# Editing a nanobody against a glycerol dehydratase reactivase subunit

Our target was a glycerol dehydratase reactivase beta/small subunit family protein from Oscillospiraceae.

Target sequence: MRPVEQERPTIKVFVASGYGRPATLLMLLHGIEEESIPFQVLEEQKGDAVALAWEASHQSRLEVGLGLDHDKLALHFGKLEADHPLFVISARSPEEQVRAIGANAARLVKKLPFKPLERQEEVNR

Starting nanobody, numbered sequentially along the chain: QVQLQESGGGLVQAGGSLRLSCAASGSSIRNLYVGWYRQAPGKQREFVAISWKDNIDYAGSVKGRFTISRDNAKNTVYLQMNSLEPEDTAVYYCNVFGGNKFYWGQGTQVTVSA

Structure prediction before any mutation:
Amino acid sequence: MRPVEQERPTIKVFVASGYGRPATLLMLLHGIEEESIPFQVLEEQKGDAVALAWEASHQSRLEVGLGLDHDKLALHFGKLEADHPLFVISARSPEEQVRAIGANAARLVKKLPFKPLERQEEVNR
Amino acid sequence: QVQLQESGGGLVQAGGSLRLSCAASGSSIRNLYVGWYRQAPGKQREFVAISWKDNIDYAGSVKGRFTISRDNAKNTVYLQMNSLEPEDTAVYYCNVFGGNKFYWGQGTQVTVSA
Repeated sequence: MRPVEQERPTIKVFVASGYGRPATLLMLLHGIEEESIPFQVLEEQKGDAVALAWEASHQSRLEVGLGLDHDKLALHFGKLEADHPLFVISARSPEEQVRAIGANAARLVKKLPFKPLERQEEVNR
Repeated sequence: QVQLQESGGGLVQAGGSLRLSCAASGSSIRNLYVGWYRQAPGKQREFVAISWKDNIDYAGSVKGRFTISRDNAKNTVYLQMNSLEPEDTAVYYCNVFGGNKFYWGQGTQVTVSA
């Protein structure tokens, strides 16, 4: 038996092709890091934020996915329908909100209360 | 793996300038996210500046006063800080993200006196 790859289950973070907001991405990732849940970033993905988050949640053993595009950041959970993400915020949201959606991905895994975000009623249609 | 060492911190009067340096070793930073964060006592670590490929961005509170740059040949990241204010007092951390990992320096203290 070879040494077990200590690949811990991760939140998946899918980033759209041509993504140009590194500060926003890293702020979101710091939100996850501060909550101590492992994550994996996959760049240059096809799709919008909600679709990416949904795909990410289905590739995550934790069933938690984040999607980023030029316009929106989305948090999804693997048991939800594709067009009903848990949270969507503007990619231009204040730093605190960007950090919070990242933290909420980890808090979903830990079953802790979410940090406040404006819940997007109209999810990508 | 990437190891980071900051230098250039210190005590400076309001309105003054400092230049922070971050020497990276272990891997090239050429294709990595590189940036600066800061943390004042009792506060959360906050974003200051980031560079990735042709993209550069700044926190609103430092835009126009701070400049991030990098020298890939020297594997070094810089933060030029001008027009310093007492509110800029913090420990400044060099940060690199690549291979799905964050790498942090030990931090360098910047203190801006009134």

Every structure and binding outcome here came from computation, and none was measured.

## CDR3 and CDR2 along the target helix

We began with F102->H, in the binder's CDR3, an edit predicted to strongly disfavor binding. The phenylalanine had rested against target L26, L29, H30, E33 and F39, where a helix meets a strand. With histidine, the binder could not be placed reliably. The smaller, more polar ring probably suited this largely greasy patch poorly. The starting design remained our reference, the best design so far and the basis for the next step.

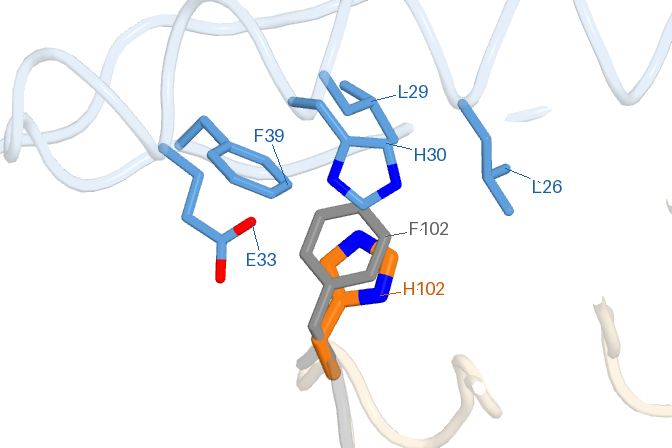
F102->H beside target L26, L29, H30, E33 and F39, with the old side chain gray, the new one orange and the target's residues blue. Dashes in these pictures mark polar contacts in a single prediction; the description keeps to bonds found in a majority of the models.

In the I50->T + D57->R variant, the binder's predicted hold was far weaker. In CDR2, I50 had covered target P22, A23 and L26, while D57 had touched A23. No dependable arrangement emerged. Burying a hydroxyl or bringing a positive charge near target R21 could each have been responsible.

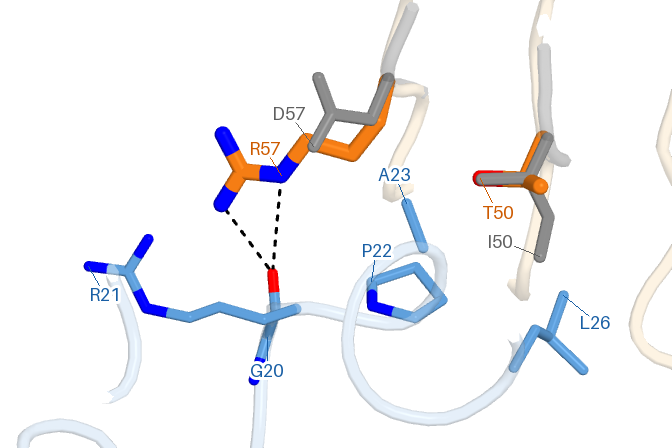
I50->T + D57->R near target R21, P22, A23 and L26.

With F97->D + N100->P + F102->W, the binder likely ranked far below the reference. F97 had lain against target L26, L29, F39 and V41, and N100 had hydrogen-bonded to the V41 backbone. This step put a charge at a hydrophobic contact, removed that bonding amide and enlarged residue 102. Any of these might explain why the binder found no clear seat.

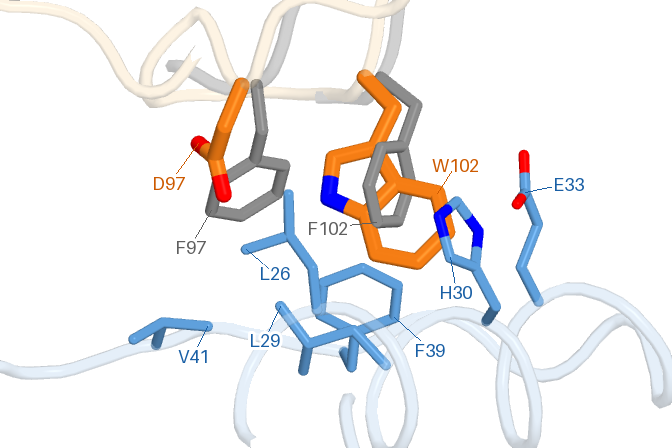
F97->D and F102->W, overlaid on the earlier pose, with target L26, L29, H30, F39 and V41.

With F97->S + F102->L, computed binding came out much weaker than for the reference. Both of the binder's rings had shared target L26, L29 and F39, and without them its placement was uncertain. Too much nonpolar surface had probably gone, though we could not divide the cost between the edits.

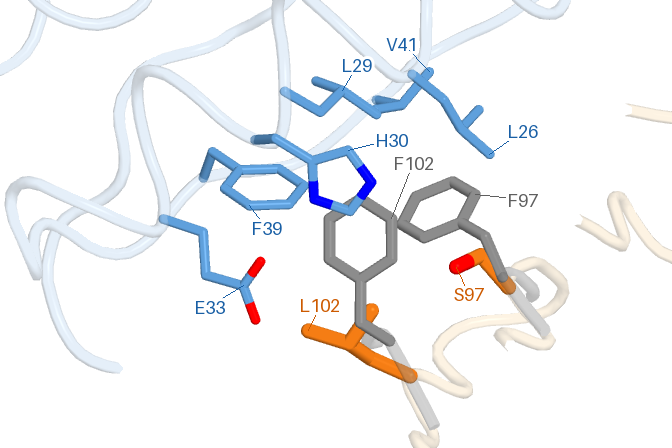
F97->S + F102->L, overlaid on the earlier pose, with target L26, L29, F39 and V41.

## The start of the helix and the neighboring strand

In the L32->D + D57->E variant, the modelled interaction was strengthened, and this became the reference. Binder residue 32, in CDR1, made no lasting target contact in either form. At 57, aspartate had touched only target A23, whereas glutamate also reached R21 and P22 and hydrogen-bonded to the A23 backbone. An extra methylene plausibly brought the acid to the start of the helix, where backbone amides often lack partners. The gain came despite lost hydrogen bonds from binder R45 to target R99 and from binder W104 to target E33, although neither edit was tested alone.

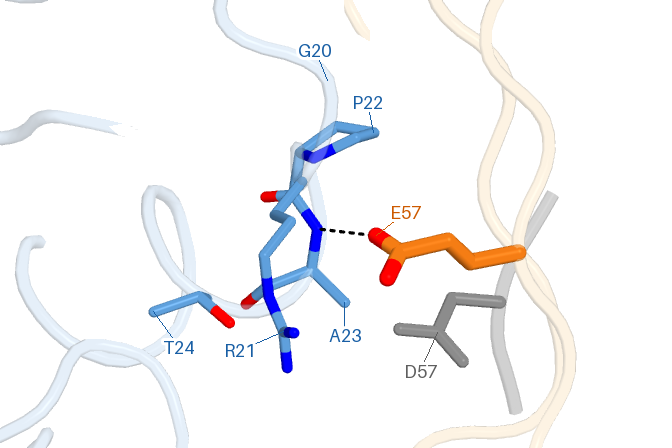
D57->E beside target G20, R21, P22, A23 and T24.

For Y33->F + N100->A, predicted affinity went sharply down. Binder Y33, in CDR1, had leaned on target P22, L25 and L26 and hydrogen-bonded to E43, while binder N100 had bonded to the backbone of target V41. The edits removed both bonding groups, and no trustworthy complex emerged. This suggested that at least one of these polar links to the strand mattered.

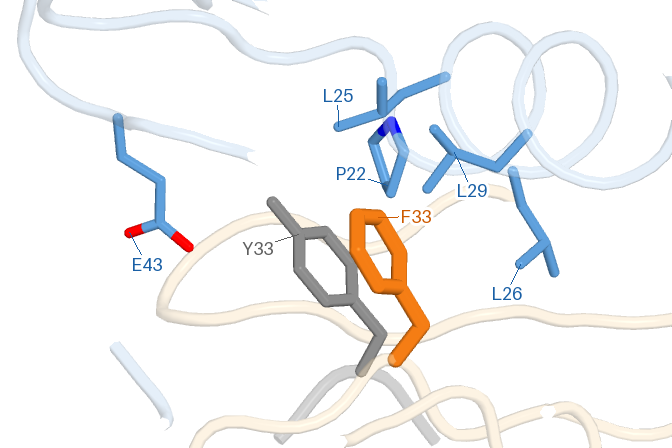
Y33->F among target P22, L25, L26, L29 and E43.

K53->R, in CDR2, had an essentially neutral influence on predicted binding. The lysine had only grazed target E44, and arginine kept the charge without forming a persistent contact. There seemed little to gain or lose, and K53 stayed.

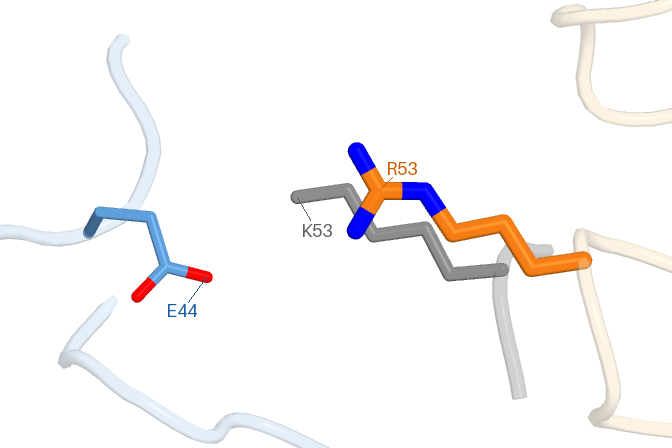
K53->R near target E44.

In the Y33->I + F102->L variant, the binder's computed hold was stronger, and both edits were carried forward. I33 kept target P22 and L26 but gave up L25 and the bond to E43. L102 kept target L29, H30, E33 and F39 but left L26.

Why would smaller side chains help? Perhaps they let their neighbors settle differently. Binder K53 gained a salt bridge to target E43, binder W104 regained its bond to E33, and binder N95 replaced Y37 as the hydrogen-bond partner of target H30. Leucine's acceptance here also made F97->S the likelier culprit in the earlier pair.

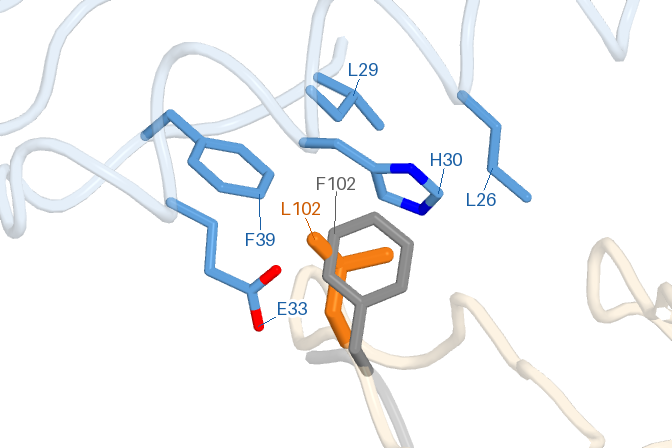
F102->L beside target L26, L29, H30, E33 and F39.

With I50->W + N100->L, the binder was expected to rank far below the reference. Its position became unreliable, so we could only infer the cause. Tryptophan may have crowded target P22, A23 and L26, where isoleucine had fitted, and leucine's side chain could not replace asparagine's bond to the target V41 backbone.

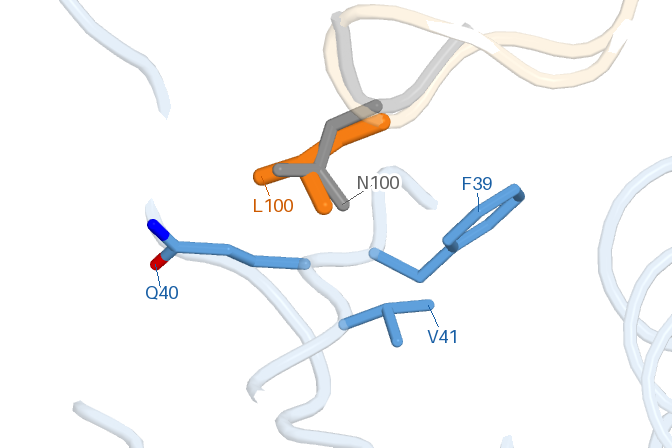
N100->L, overlaid on the earlier pose, with target F39, Q40 and V41.

With E57->Q + N100->Y, predicted binding came out far weaker. Q57 retained the contacts with target R21 and P22 and the bond to A23, but lacked the charge. Y100 hydrogen-bonded to target Q40 in place of the V41 backbone. Losing that backbone link, or the negative charge beside R21, could have explained the drop.

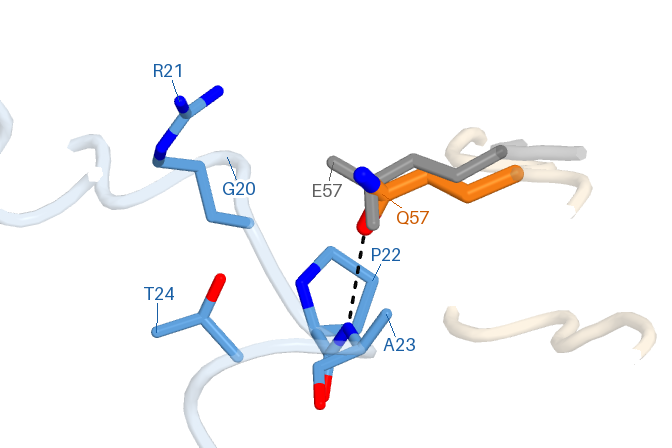
E57->Q beside target G20, R21, P22, A23 and T24.

## CDR2 and its neighbors around target P22

In the I50->A variant, the modelled interaction was strengthened, giving us a new reference. Alanine kept only target P22, releasing A23 and L26, and binder F97 also lost L26. In exchange, framework residue F47 met target M27 and made a backbone hydrogen bond with E95, while binder E57 gained a salt bridge to target R21. The smaller side chain apparently let the surrounding surface fit better.

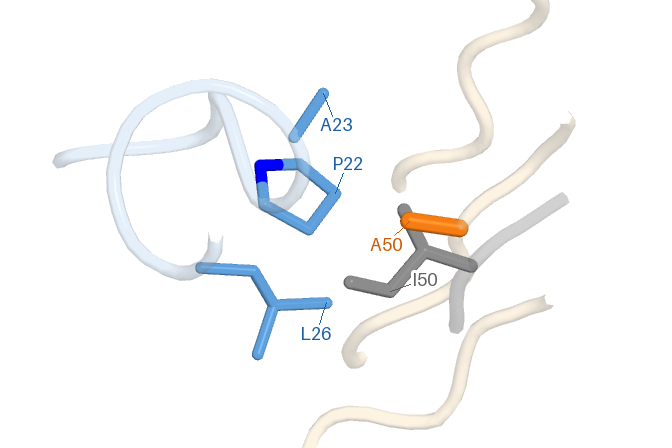
I50->A facing target P22, A23 and L26.

For A50->I + F97->L, computed affinity went down. Isoleucine recovered target A23 and L26, but binder F47 lost its new contacts and binder W52 left target L25. Leucine at 97 kept target L29 and F39 and traded V41 for L26. Because this step also undid the previous gain, leucine's own effect remained unclear.

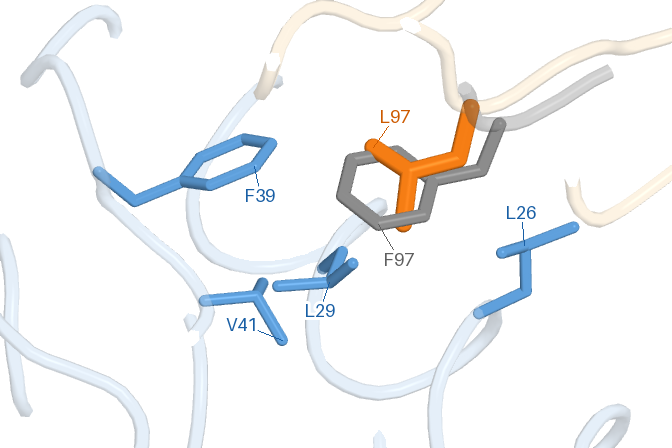
F97->L among target L26, L29, F39 and V41.

E57->T + L102->R was predicted to disfavor binding heavily. Threonine lacked the reach and charge that glutamate had used at target R21 and A23, and arginine brought a charge to the patch around target L29 and F39. Even with the acidic target E33 nearby, no convincing complex formed in the prediction.

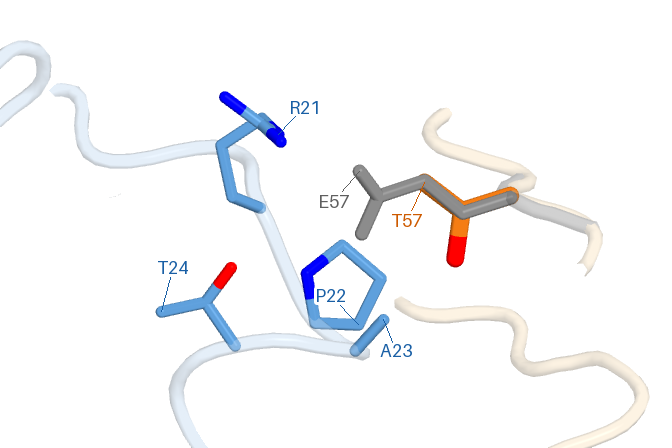
E57->T, overlaid on the earlier pose, with target R21, P22, A23 and T24.

In the E57->V + N100->S variant, the expected hold was much weaker. The links to target R21 and to the backbones of A23 and V41 disappeared, as did binder F47's contacts with M27 and E95. V57 now touched target V41, and S100 bonded to target R99. Such different partners suggested that the whole binder had reoriented.

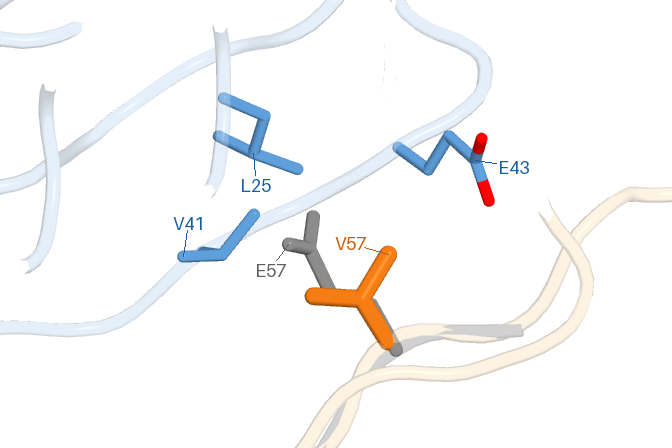
E57->V, with the old binder overlaid on the new pose, near target L25, V41 and E43.

With I33->Y + A50->I + N55->F, the binder likely ranked above the reference, and all three edits were kept. Y33 restored its hydrogen bond to target E43, I50 again covered A23 and L26, and binder F97 regained L26. Binder K53 lost its salt bridge, and W52 lost target L25 and E43.

The newcomer, F55 in CDR2, touched target G20 and P22 just as asparagine had. An aromatic face can lie well against glycine and proline, which may have helped, but its share could not be separated from the two reversions.

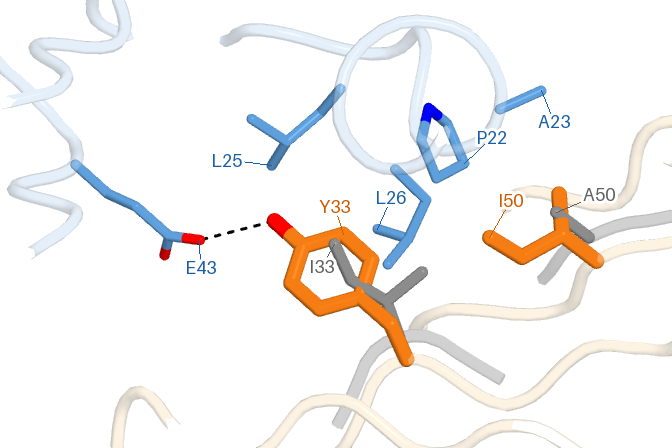
I33->Y and A50->I with target P22, A23, L25, L26 and E43.

## CDR3 between helix and strand

With N95->I + L102->N, computed binding came out far weaker than for the reference. N95 had hydrogen-bonded to target H30, and L102 had sat against H30, E33 and F39. Making the polar residue greasy and the greasy one polar probably mismatched one or both sites, and the binder's placement was unresolved.

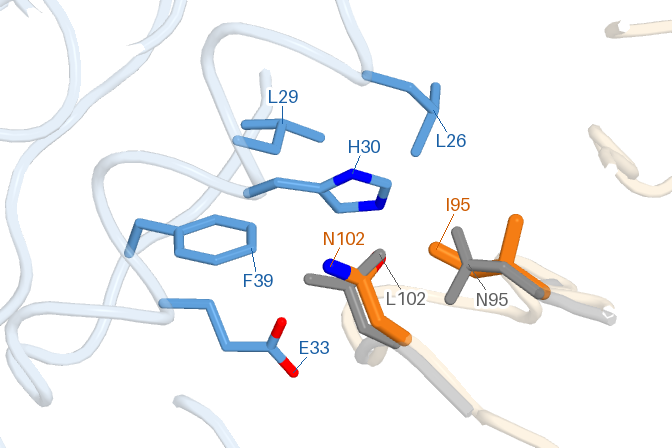
N95->I + L102->N, overlaid on the earlier pose, with target L29, H30, E33 and F39.

In the Y33->L + F97->P variant, the predicted interaction was greatly weakened, with no reliable structure to inspect. Leucine could not supply tyrosine's bond to target E43. Proline removed the ring that had spanned target L26, L29, F39 and V41, and may also have distorted CDR3.

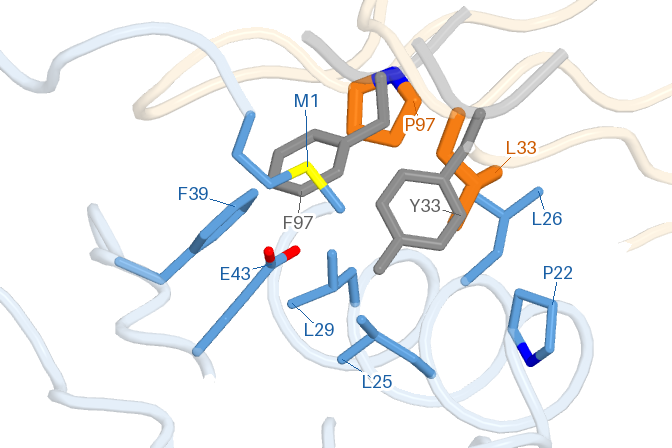
Y33->L + F97->P with target P22, L25, L26, L29, F39 and E43.

For F97->G, predicted affinity fell steeply. Here we had an edit at 97 by itself: removing the side chain that bridged the target's helix and strand left the binder without a settled position. Lost hydrophobic packing was the likely cause, perhaps compounded by glycine's flexibility.

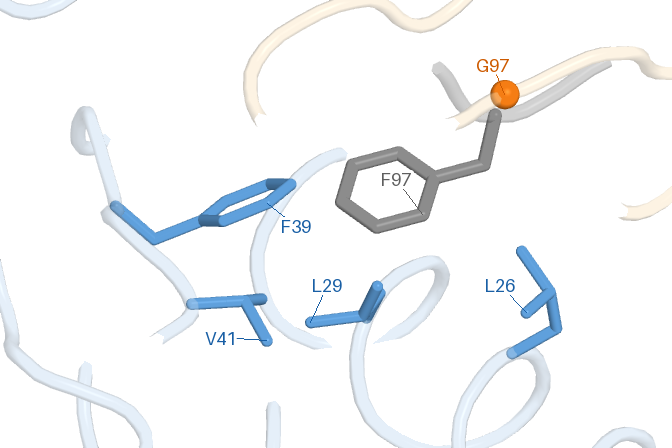
F97->G, overlaid on the earlier pose, with target L26, L29, F39 and V41.

F55->H + F97->W strongly disfavored binding in the prediction. Histidine only brushed target G20 and P22. Tryptophan reached target L25 but lost F39, while binder Y33, F47 and W52 lost target L25, M27 and P22, respectively. The larger ring may have pushed the surfaces apart, though the looser contact at 55 could also have contributed.

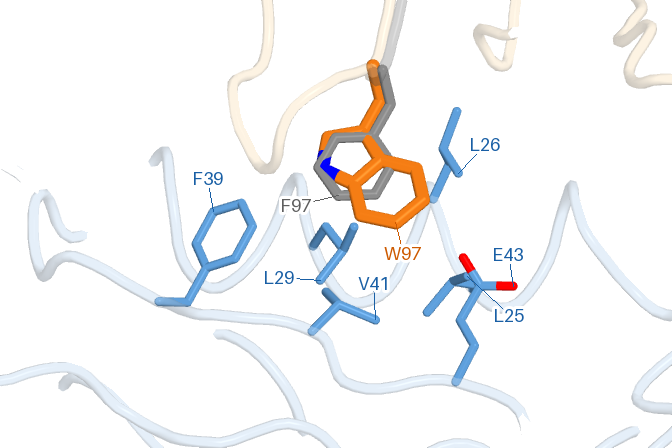
F97->W among target L25, L26, L29, F39, V41 and E43.

## The whole interface

The best design overall came from the I33->Y + A50->I + N55->F step and was predicted to bind far better than the starting nanobody. After the reversions, its net edits were L32->D + N55->F + D57->E + F102->L.

Final sequence: QVQLQESGGGLVQAGGSLRLSCAASGSSIRNDYVGWYRQAPGKQREFVAISWKDFIEYAGSVKGRFTISRDNAKNTVYLQMNSLEPEDTAVYYCNVFGGNKLYWGQGTQVTVSA

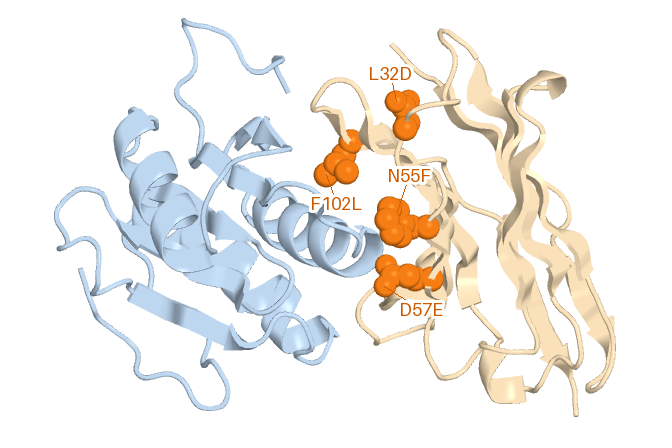
The final complex, with the target pale blue, the binder pale orange and side chains that differ from the start as orange spheres.

So what did this target want? The predictions favored a well-fitted hydrophobic center: phenylalanine at binder 97, spanning target L26, L29, F39 and V41, with leucine or phenylalanine at 102. Around target P22, they favored binder Y33, I50 and F55 together, beside W52. Isoleucine at 33 with alanine at 50 also served, so the preferred size seemed to depend on the neighbors.

Around that center, the favored designs made specific polar links: binder glutamate 57 to the target A23 backbone beside R21, asparagine 100 to the V41 backbone, and asparagine 95 to H30. These positions were only edited in combinations, so their individual weights remained uncertain. The binder's framework completed the surface, with Y37 and W104 at target H30, R45 at R99, and F47 at A23, M27 and E95.

The predictions argued most directly against glycine at binder 97 and histidine at 102. They also disfavored combinations that put polar or charged residues at those two positions, introduced tryptophan at 50, 97 or 102, removed the acid at 57, or replaced the asparagine at 100.